# Substitutions in a nanobody against RNA signal recognition particle

The target was RNA signal recognition particle from Hyphomicrobiales.

Target sequence: MFISGWVVPVPTDKREEFKKWAEVSVAFFKENGAIDAVNGWGDYVPDGQLTSLPMAVKLQPGETVVFGWIVWPDKETNDRTMQAMMVDPRFGPEQNPMPADGKRIIFGGFSLLNRM

Starting nanobody, numbered sequentially: QVQLVESGGGLVQAGGSLRLSCTASGRIDGIGVVAWFRQAPGKERDRVSAISLSGDATWYHDSVKGRFTISRDNAKNTVYLQMNSLKPEDTAVYYCAAIPWFDMFGNEEDYYWGQGTQVTVSS

This is the structural model for those sequences.
């Protein structure tokens, strides 16, 4: 199995807008073979001293950290689906602007180490 | 920085064909997508087609499906738009845009844009 993960700084007053925006992408992931797809709205996210999620995304006053992931059957399914998402205007600013600063998203792909 | 140069535009009769080229130079290692846009006089700029640079993912606007084909040549850092069965409605300035993978959710103003090439389809 393979995991895609992201951290997004979202204006706190745009929680509902972000939820609606994210539902389009989550539906797309599930249609393309995702086992699970989740977004979590920050509840307890420490500011940290040496490092933290807020530091990693340069969180600004009035923003909340969103943490999410997708569980895929394999890397090939992730790669094919992400490439299709990248070219599809449903996820671009032309038709569906994300209600957050897209330049501060961080994300990566991870091979599954364990699942218990 | 990425610089883009379009070529291949021109005047063609309806039913004809043109092949547009978009050649990239500079720092291309962070580019995830190349897209073709078009803008007719007095209209908004519309996305026509796109291709991912990491694979074979392509997208086409419904108005051009089956007539246009996007492709790439990585050795030449060039993306092509083969335009067949051209119609007068396809008349526009065509632009290529390079989209950084980390900036695909940002503003279109932050994409790297070419200068544009005119395509004119006469009756």
């Amino acid at each position: 199995m393979f995991i895609s993960g992201w951290v997004v700084p979202v204006p706190t007053d745009k929680r509902e807008e972000f939820k609606k925006w994210a539902e389009v992408s989550v539906a797309f992931f599930k249609e393309n073979g995702a086992i699970d797809a989740v977004n979590g709205w920050g509840d307890y996210v420490p500011d940290g001293q040496l490092t933290s999620l807020p530091m990693a995304v340069k969180l600004q006053p009035g923003e909340t950290v969103v943490f999410g992931w997708i569980v895929w059957p394999d890397k090939e399914t992730n790669d094919r689906t992400m490439q299709a998402m990248m070219v599809d205007p449903r996820f671009g600013p032309e038709q569906n602007p994300m209600p957050a600063d897209g330049k501060r998203i961080i994300f990566g792909g991870f091979s599954l180490l364990n699942r218990m | 920085q990425v610089q883009l140069v379009e070529s291949g535009g021109g005047l063609v009769q309806a039913g004809g064909s043109l092949r547009l080229s978009c050649t990239a130079s500079g720092r291309i290692d962070g580019i995830g997508v190349v897209a073709w846009f078009r803008q007719a006089p007095g209209k908004e700029r519309d996305r026509v087609s796109a291709i991912s640079l990491s694979g074979d993912a392509t997208w086409y606007h419904d108005s051009v499906k089956g007539r246009f084909t996007i492709s790439r040549d990585n050795a030449k850092n060039t993306v092509y738009l083969q335009m067949n069965s051209l119609k007068p409605e396809d008349t526009a300035v065509y632009y290529c845009a390079a989209i950084p993978w980390f900036d695909m959710f940002g503003n279109e103003e932050d994409y790297y844009w070419g200068q544009g090439t005119q395509v004119t389809v006469s009756s």

All structures and binding effects described here were computed rather than measured.

## Variant 1

The binder's substitutions were A to N at position 57 (CDR2), and E to N at 108 and D to Q at 110 (CDR3). A57 had touched target Q83, E108 lay against the like-charged target E94, and D110 formed a salt bridge with target K103.

The variant was predicted to bind worse than the starting baseline. N57 reached target A84 and V87, but N108 and Q110 made no lasting contact. Losing the salt bridge may have outweighed any relief from repulsion.

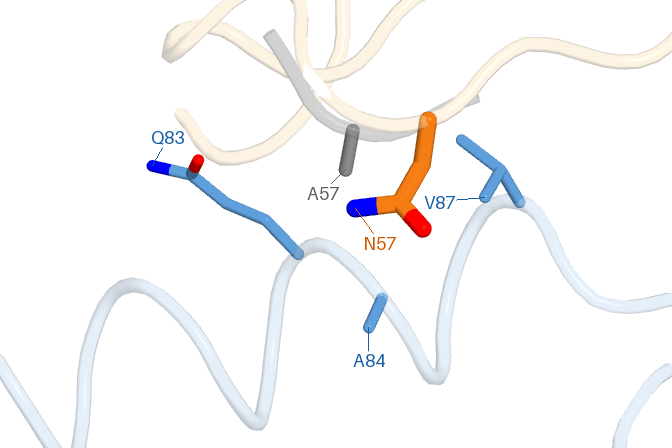
A to N at 57 near target Q83, A84 and V87, with the old side chain gray, the new orange and target residues blue. These views use one predicted model apiece and draw its polar contacts as dashes; the text counts only contacts that most of the models share.

## Variant 2

CDR2 received G to A at position 55 and A to D at 57. G55 had grazed target Q83, and A57 rested against it.

The calculation strongly disfavored this pair and found no reliable binding pose. Position 55 may need glycine's backbone freedom, or aspartate may have suited the nearby nonpolar surface poorly.

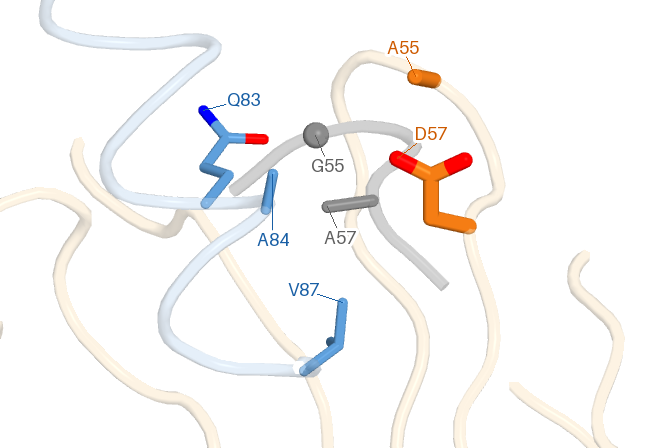
Substitutions at 55 and 57 near target Q83, A84 and V87.

## Variant 3

This variant combined V to Y at position 33 (CDR1), S to R at 54 and G to W at 55. V33 had packed against target M86 and V87, while S54 hydrogen-bonded to target Q83, beside G55.

It was predicted to bind far more weakly, with no dependable pose. These much larger side chains probably crowded the target helix.

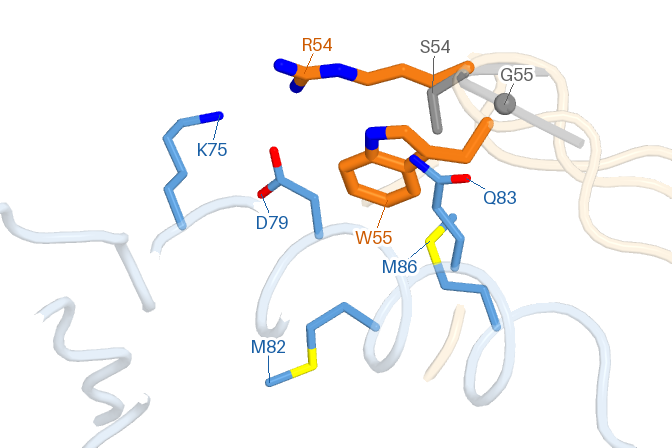
Substitutions at 54 and 55, overlaid on the baseline pose, near target D79, Q83 and M86.

## Variant 4

V to Y at position 33 came with F to Y at 105 and G to I at 106, both in CDR3. V33 had contacted target M86 and V87, F105 sat among target W21, M85, M98 and I105, and G106 skimmed target P93.

The combination was predicted to diminish binding sharply, and its placement was uncertain. Added bulk was a plausible cause, but no single substitution could be blamed.

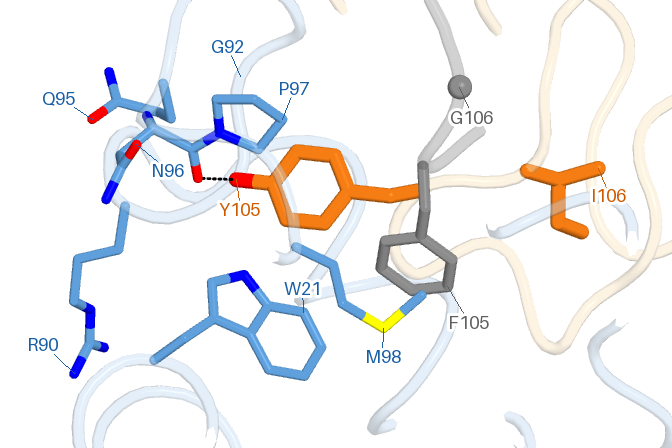
Substitutions at 105 and 106 near target W21, P97 and M98.

## Variant 5

The substitutions were T to F at position 58 (CDR2) and N to F at 107 (CDR3). The old residues had only brushed target V87 and P93, respectively.

Predicted binding was essentially unchanged, so the baseline stayed. F58 remained peripheral, while the binder's F107 packed against target M98, G102 and I105. Binder E108 and E109 gained contacts, but framework F37 left target E94, perhaps offsetting the gains.

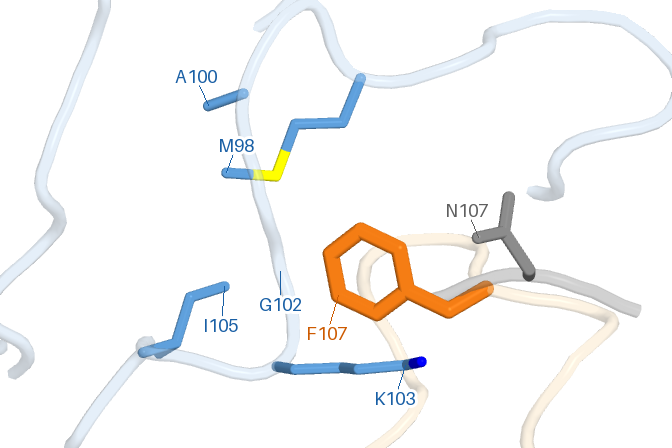
N to F at 107 near target M98, G102 and I105, with the old binder overlaid on the new pose.

## Variant 6

This variant carried G to T at position 55, F to L at 105 and D to S at 110. G55 had bordered target Q83, F105 occupied the hydrophobic site at target W21, and D110 paired with target K103.

These substitutions were computed to be highly unfavorable, leaving no credible pose. Losing a flexible glycine, an aromatic ring and a salt bridge could each have contributed.

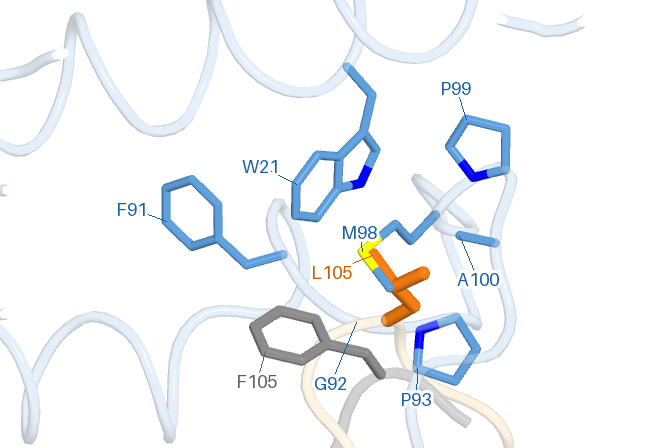
F to L at 105, overlaid on the baseline pose, near target W21 and M98.

## Variant 7

W to L at position 59 (CDR2) accompanied E to P at 108. W59 had covered target V87 and P89, and E108 lay against target E94.

The variant was predicted to bind much worse and could not be placed reliably. Leucine probably covered less surface than tryptophan, and proline may have distorted CDR3.

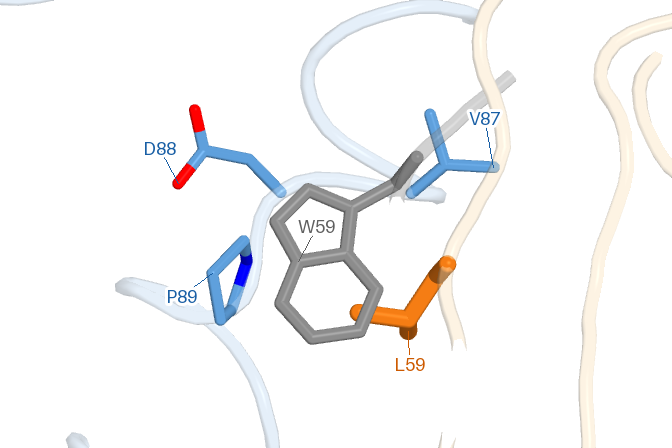
W to L at 59 near target V87, D88 and P89.

## Variant 8

The substitutions were G to T at position 32 (CDR1), S to T at 54 and D to E at 110. G32 had grazed target M86, S54 hydrogen-bonded to target Q83, and D110 bridged to target K103.

The calculation disfavored the variant. Both threonines engaged Q83, but the binder shifted and E110 had no stable partner. Binder F37 and R47 lost their packing and salt bridge with target E94, and A50 left target V87, probably costing more than the threonines added.

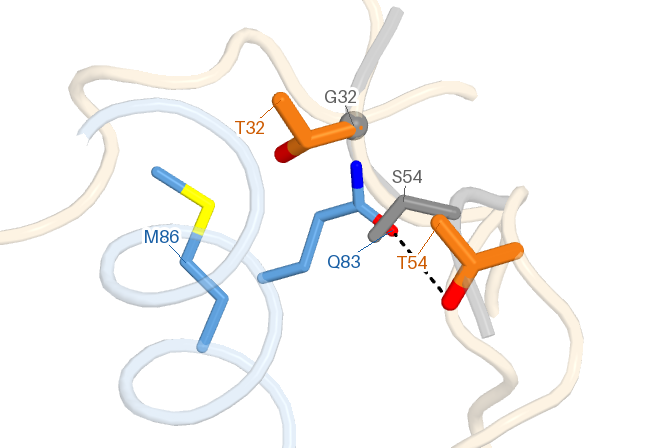
Substitutions at 32 and 54 near target Q83 and M86, with the old binder overlaid on the new pose.

## Variant 9

G to T at position 55 was paired with A to W at 57. Both original residues had adjoined target Q83, the glycine only lightly.

Binding was predicted to be far weaker, with no trustworthy pose. Every replacement of G55 had ended this way, suggesting a need for glycine, although tryptophan may also have been too large.

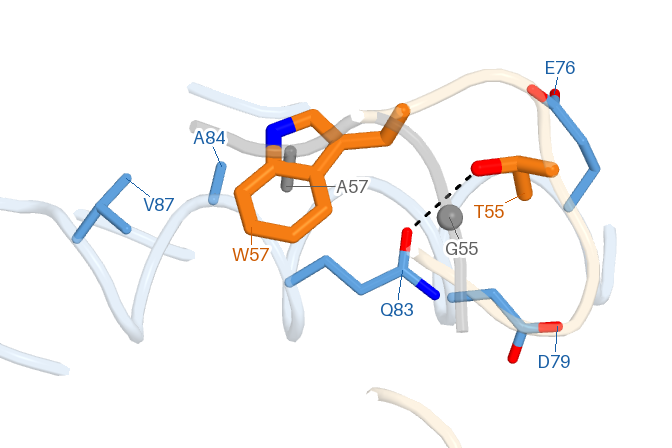
Substitutions at 55 and 57 near target Q83, A84 and V87.

## Variant 10

This variant combined L to I at position 53 (CDR2), G to R at 106 and E to L at 108. L53 had made no consistent contact, G106 skimmed target P93, and E108 faced target E94.

It was predicted to bind better and became the baseline. R106 packed against target G102 and K103, L108 covered target P93 and E94, and binder W101 gained target Q83. I53 still lacked a partner. Replacing charge repulsion with nonpolar packing probably helped, as may arginine's reach, though neither was tested alone.

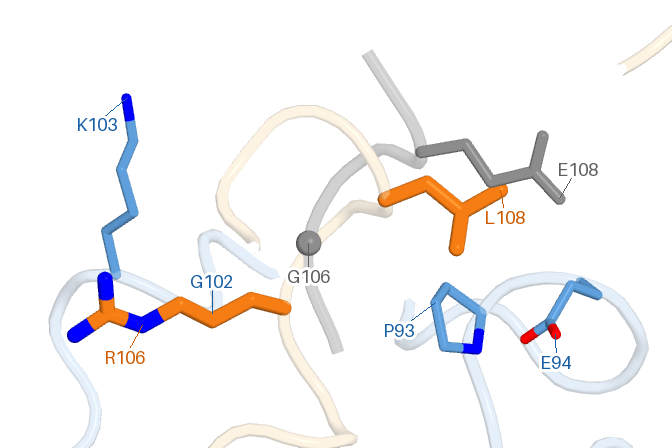
Substitutions at 106 and 108 near target P93, E94, G102 and K103.

## Variant 11

The new baseline received V to R at position 33, D to W at 110 and Y to I at 111 (CDR3). V33 had touched target M86 and V87, D110 target K103, and Y111 target P93.

The set was computed to be very unfavorable, and no convincing pose emerged. Like tyrosine earlier, arginine may have been too large and polar for valine's hydrophobic spot.

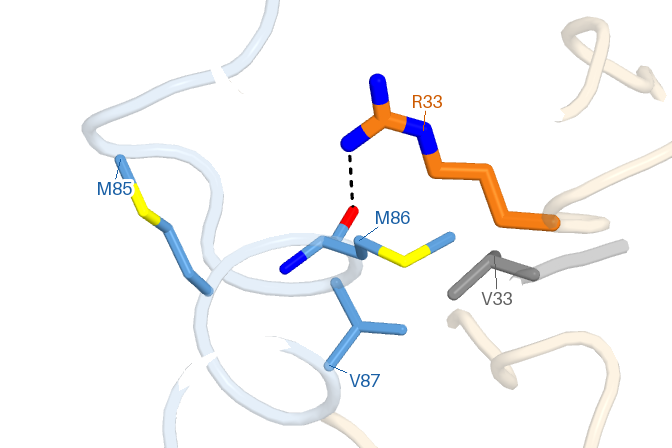
V to R at 33 near target M85, M86 and V87.

## Variant 12

The substitutions were S to T at position 52 (CDR2), F to Y at 102 (CDR3) and R to K at 106. S52 had hydrogen-bonded to target Q83, F102 contacted target M82 and F107, and R106 lay along target G102 and K103.

Although conservative, they were predicted to diminish binding greatly. T52 lost the hydrogen bond, Y102 kept only F107, and K106 made just glancing contacts. The pose shifted, and framework R47 lost its hold on target V87 and P89. Small shape changes apparently unsettled the wider interface.

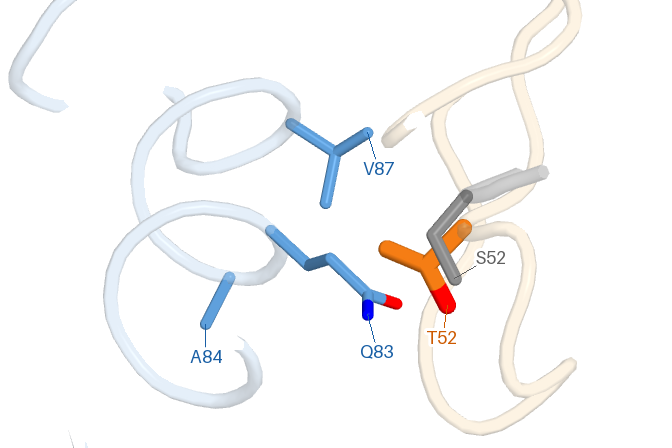
S to T at 52 near target Q83, A84 and V87.

## Variant 13

CDR3 received P to H at position 100 and F to Y at 105. P100 had brushed target M86, and F105 packed against target W21, M98 and I105.

The calculation showed no clear preference, and the baseline was kept. Both new residues preserved the old contacts. The site seemed to accept either aromatic ring, which pointed toward positions 33 or 106 as the trouble in variant 4.

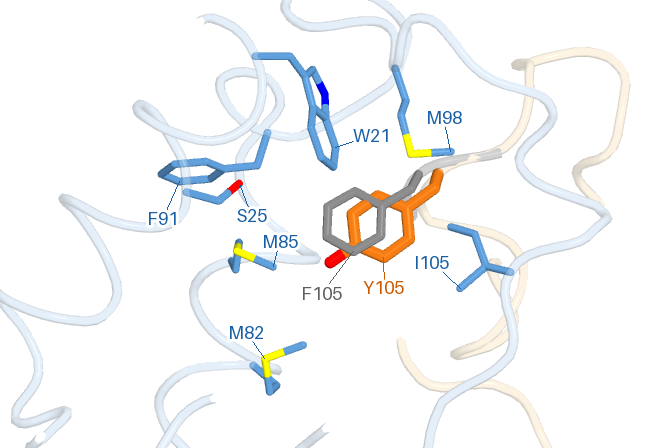
F to Y at 105 near target W21, M98 and I105.

## Variant 14

G to F at position 32 came with A to F at 57. G32 had grazed target M86, and A57 touched target Q83 and V87.

The pair was predicted to boost binding and was carried forward. F32 spread over target D79, M82, Q83 and M86, while F57 covered target R80, Q83, A84 and V87. Binder S54 gained a backbone hydrogen bond with Q83, and S52 lost its bond to that residue. The rings probably buried helix surface that the small residues had left exposed, though their separate contributions were unknown.

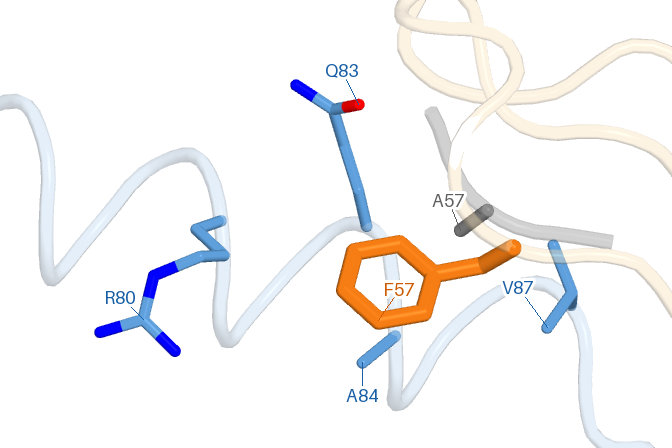
A to F at 57 near target R80, Q83, A84 and V87.

## Variant 15

This variant carried S to K at position 54, with I to F at 99 and D to E at 103 in CDR3. S54 had hydrogen-bonded to target Q83, I99 touched target M86, and D103 had no regular partner.

It was predicted to bind far worse. K54 lost the hydrogen bonds and approached the like-charged target K75, while F99 kept M86 and E103 stayed unengaged. The binder shifted, pulling F32 from target D79, M82 and Q83. Lost bonding and repulsion probably both contributed.

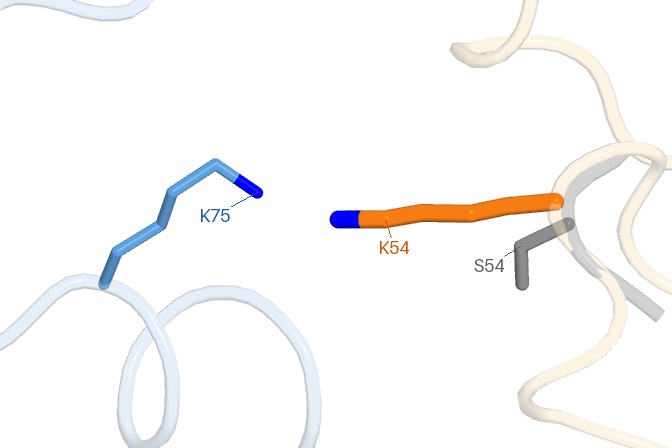
S to K at 54 near target K75, with the old binder overlaid on the new pose.

## Variant 16

CDR2 received I to W at position 51 and S to Y at 54. I51 had skimmed target V87, and S54 hydrogen-bonded to target Q83.

The calculation heavily disfavored the variant. W51 made no lasting contact, and Y54 only brushed target D79 and Q83. Binder F32 lost D79, and R106 lost target I105. Tyrosine was probably too long to reproduce serine's hydrogen bonds.

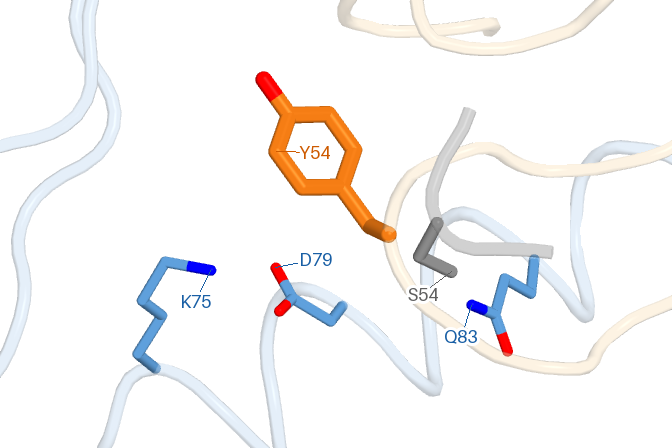
S to Y at 54 near target K75, D79 and Q83, with the old binder overlaid on the new pose.

## The best design

Variant 14 was the best overall, predicted to bind far more tightly than the start, with a confidently modelled interface. It carried G to F at 32, L to I at 53, A to F at 57, G to R at 106 and E to L at 108.

Final sequence: QVQLVESGGGLVQAGGSLRLSCTASGRIDGIFVVAWFRQAPGKERDRVSAISISGDFTWYHDSVKGRFTISRDNAKNTVYLQMNSLKPEDTAVYYCAAIPWFDMFRNLEDYYWGQGTQVTVSS

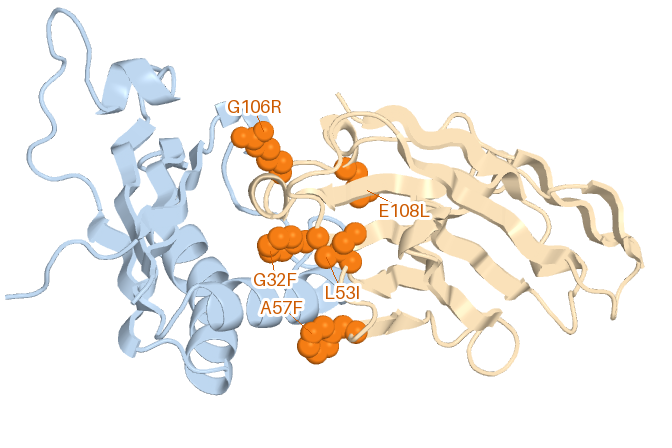
The final complex, with the target pale blue, the binder pale orange and substituted side chains as orange spheres.

## What the target wanted

The predictions favored nonpolar coverage of the target helix from D79 to V87: phenylalanines at binder positions 32 and 57, compact V33, and W59 extending to target P89. Small S54 supplied hydrogen bonds to target Q83, and framework R47 bonded to the backbone of target M86 and V87 and paired with target E94.

In CDR3, the calculations favored an aromatic ring at 105 against target W21, with W101 and F102 on target F107 and M104 on the helix's methionines. They also favored a long arginine at 106 reaching target G102 and I105, and uncharged leucine at 108 over target P93 and E94.

Variants that enlarged V33 or replaced S54, G55 or D110 were all disfavored, as were those leaving a new like charge near target K75. Because substitutions always came in groups, these position-level preferences remained inferences.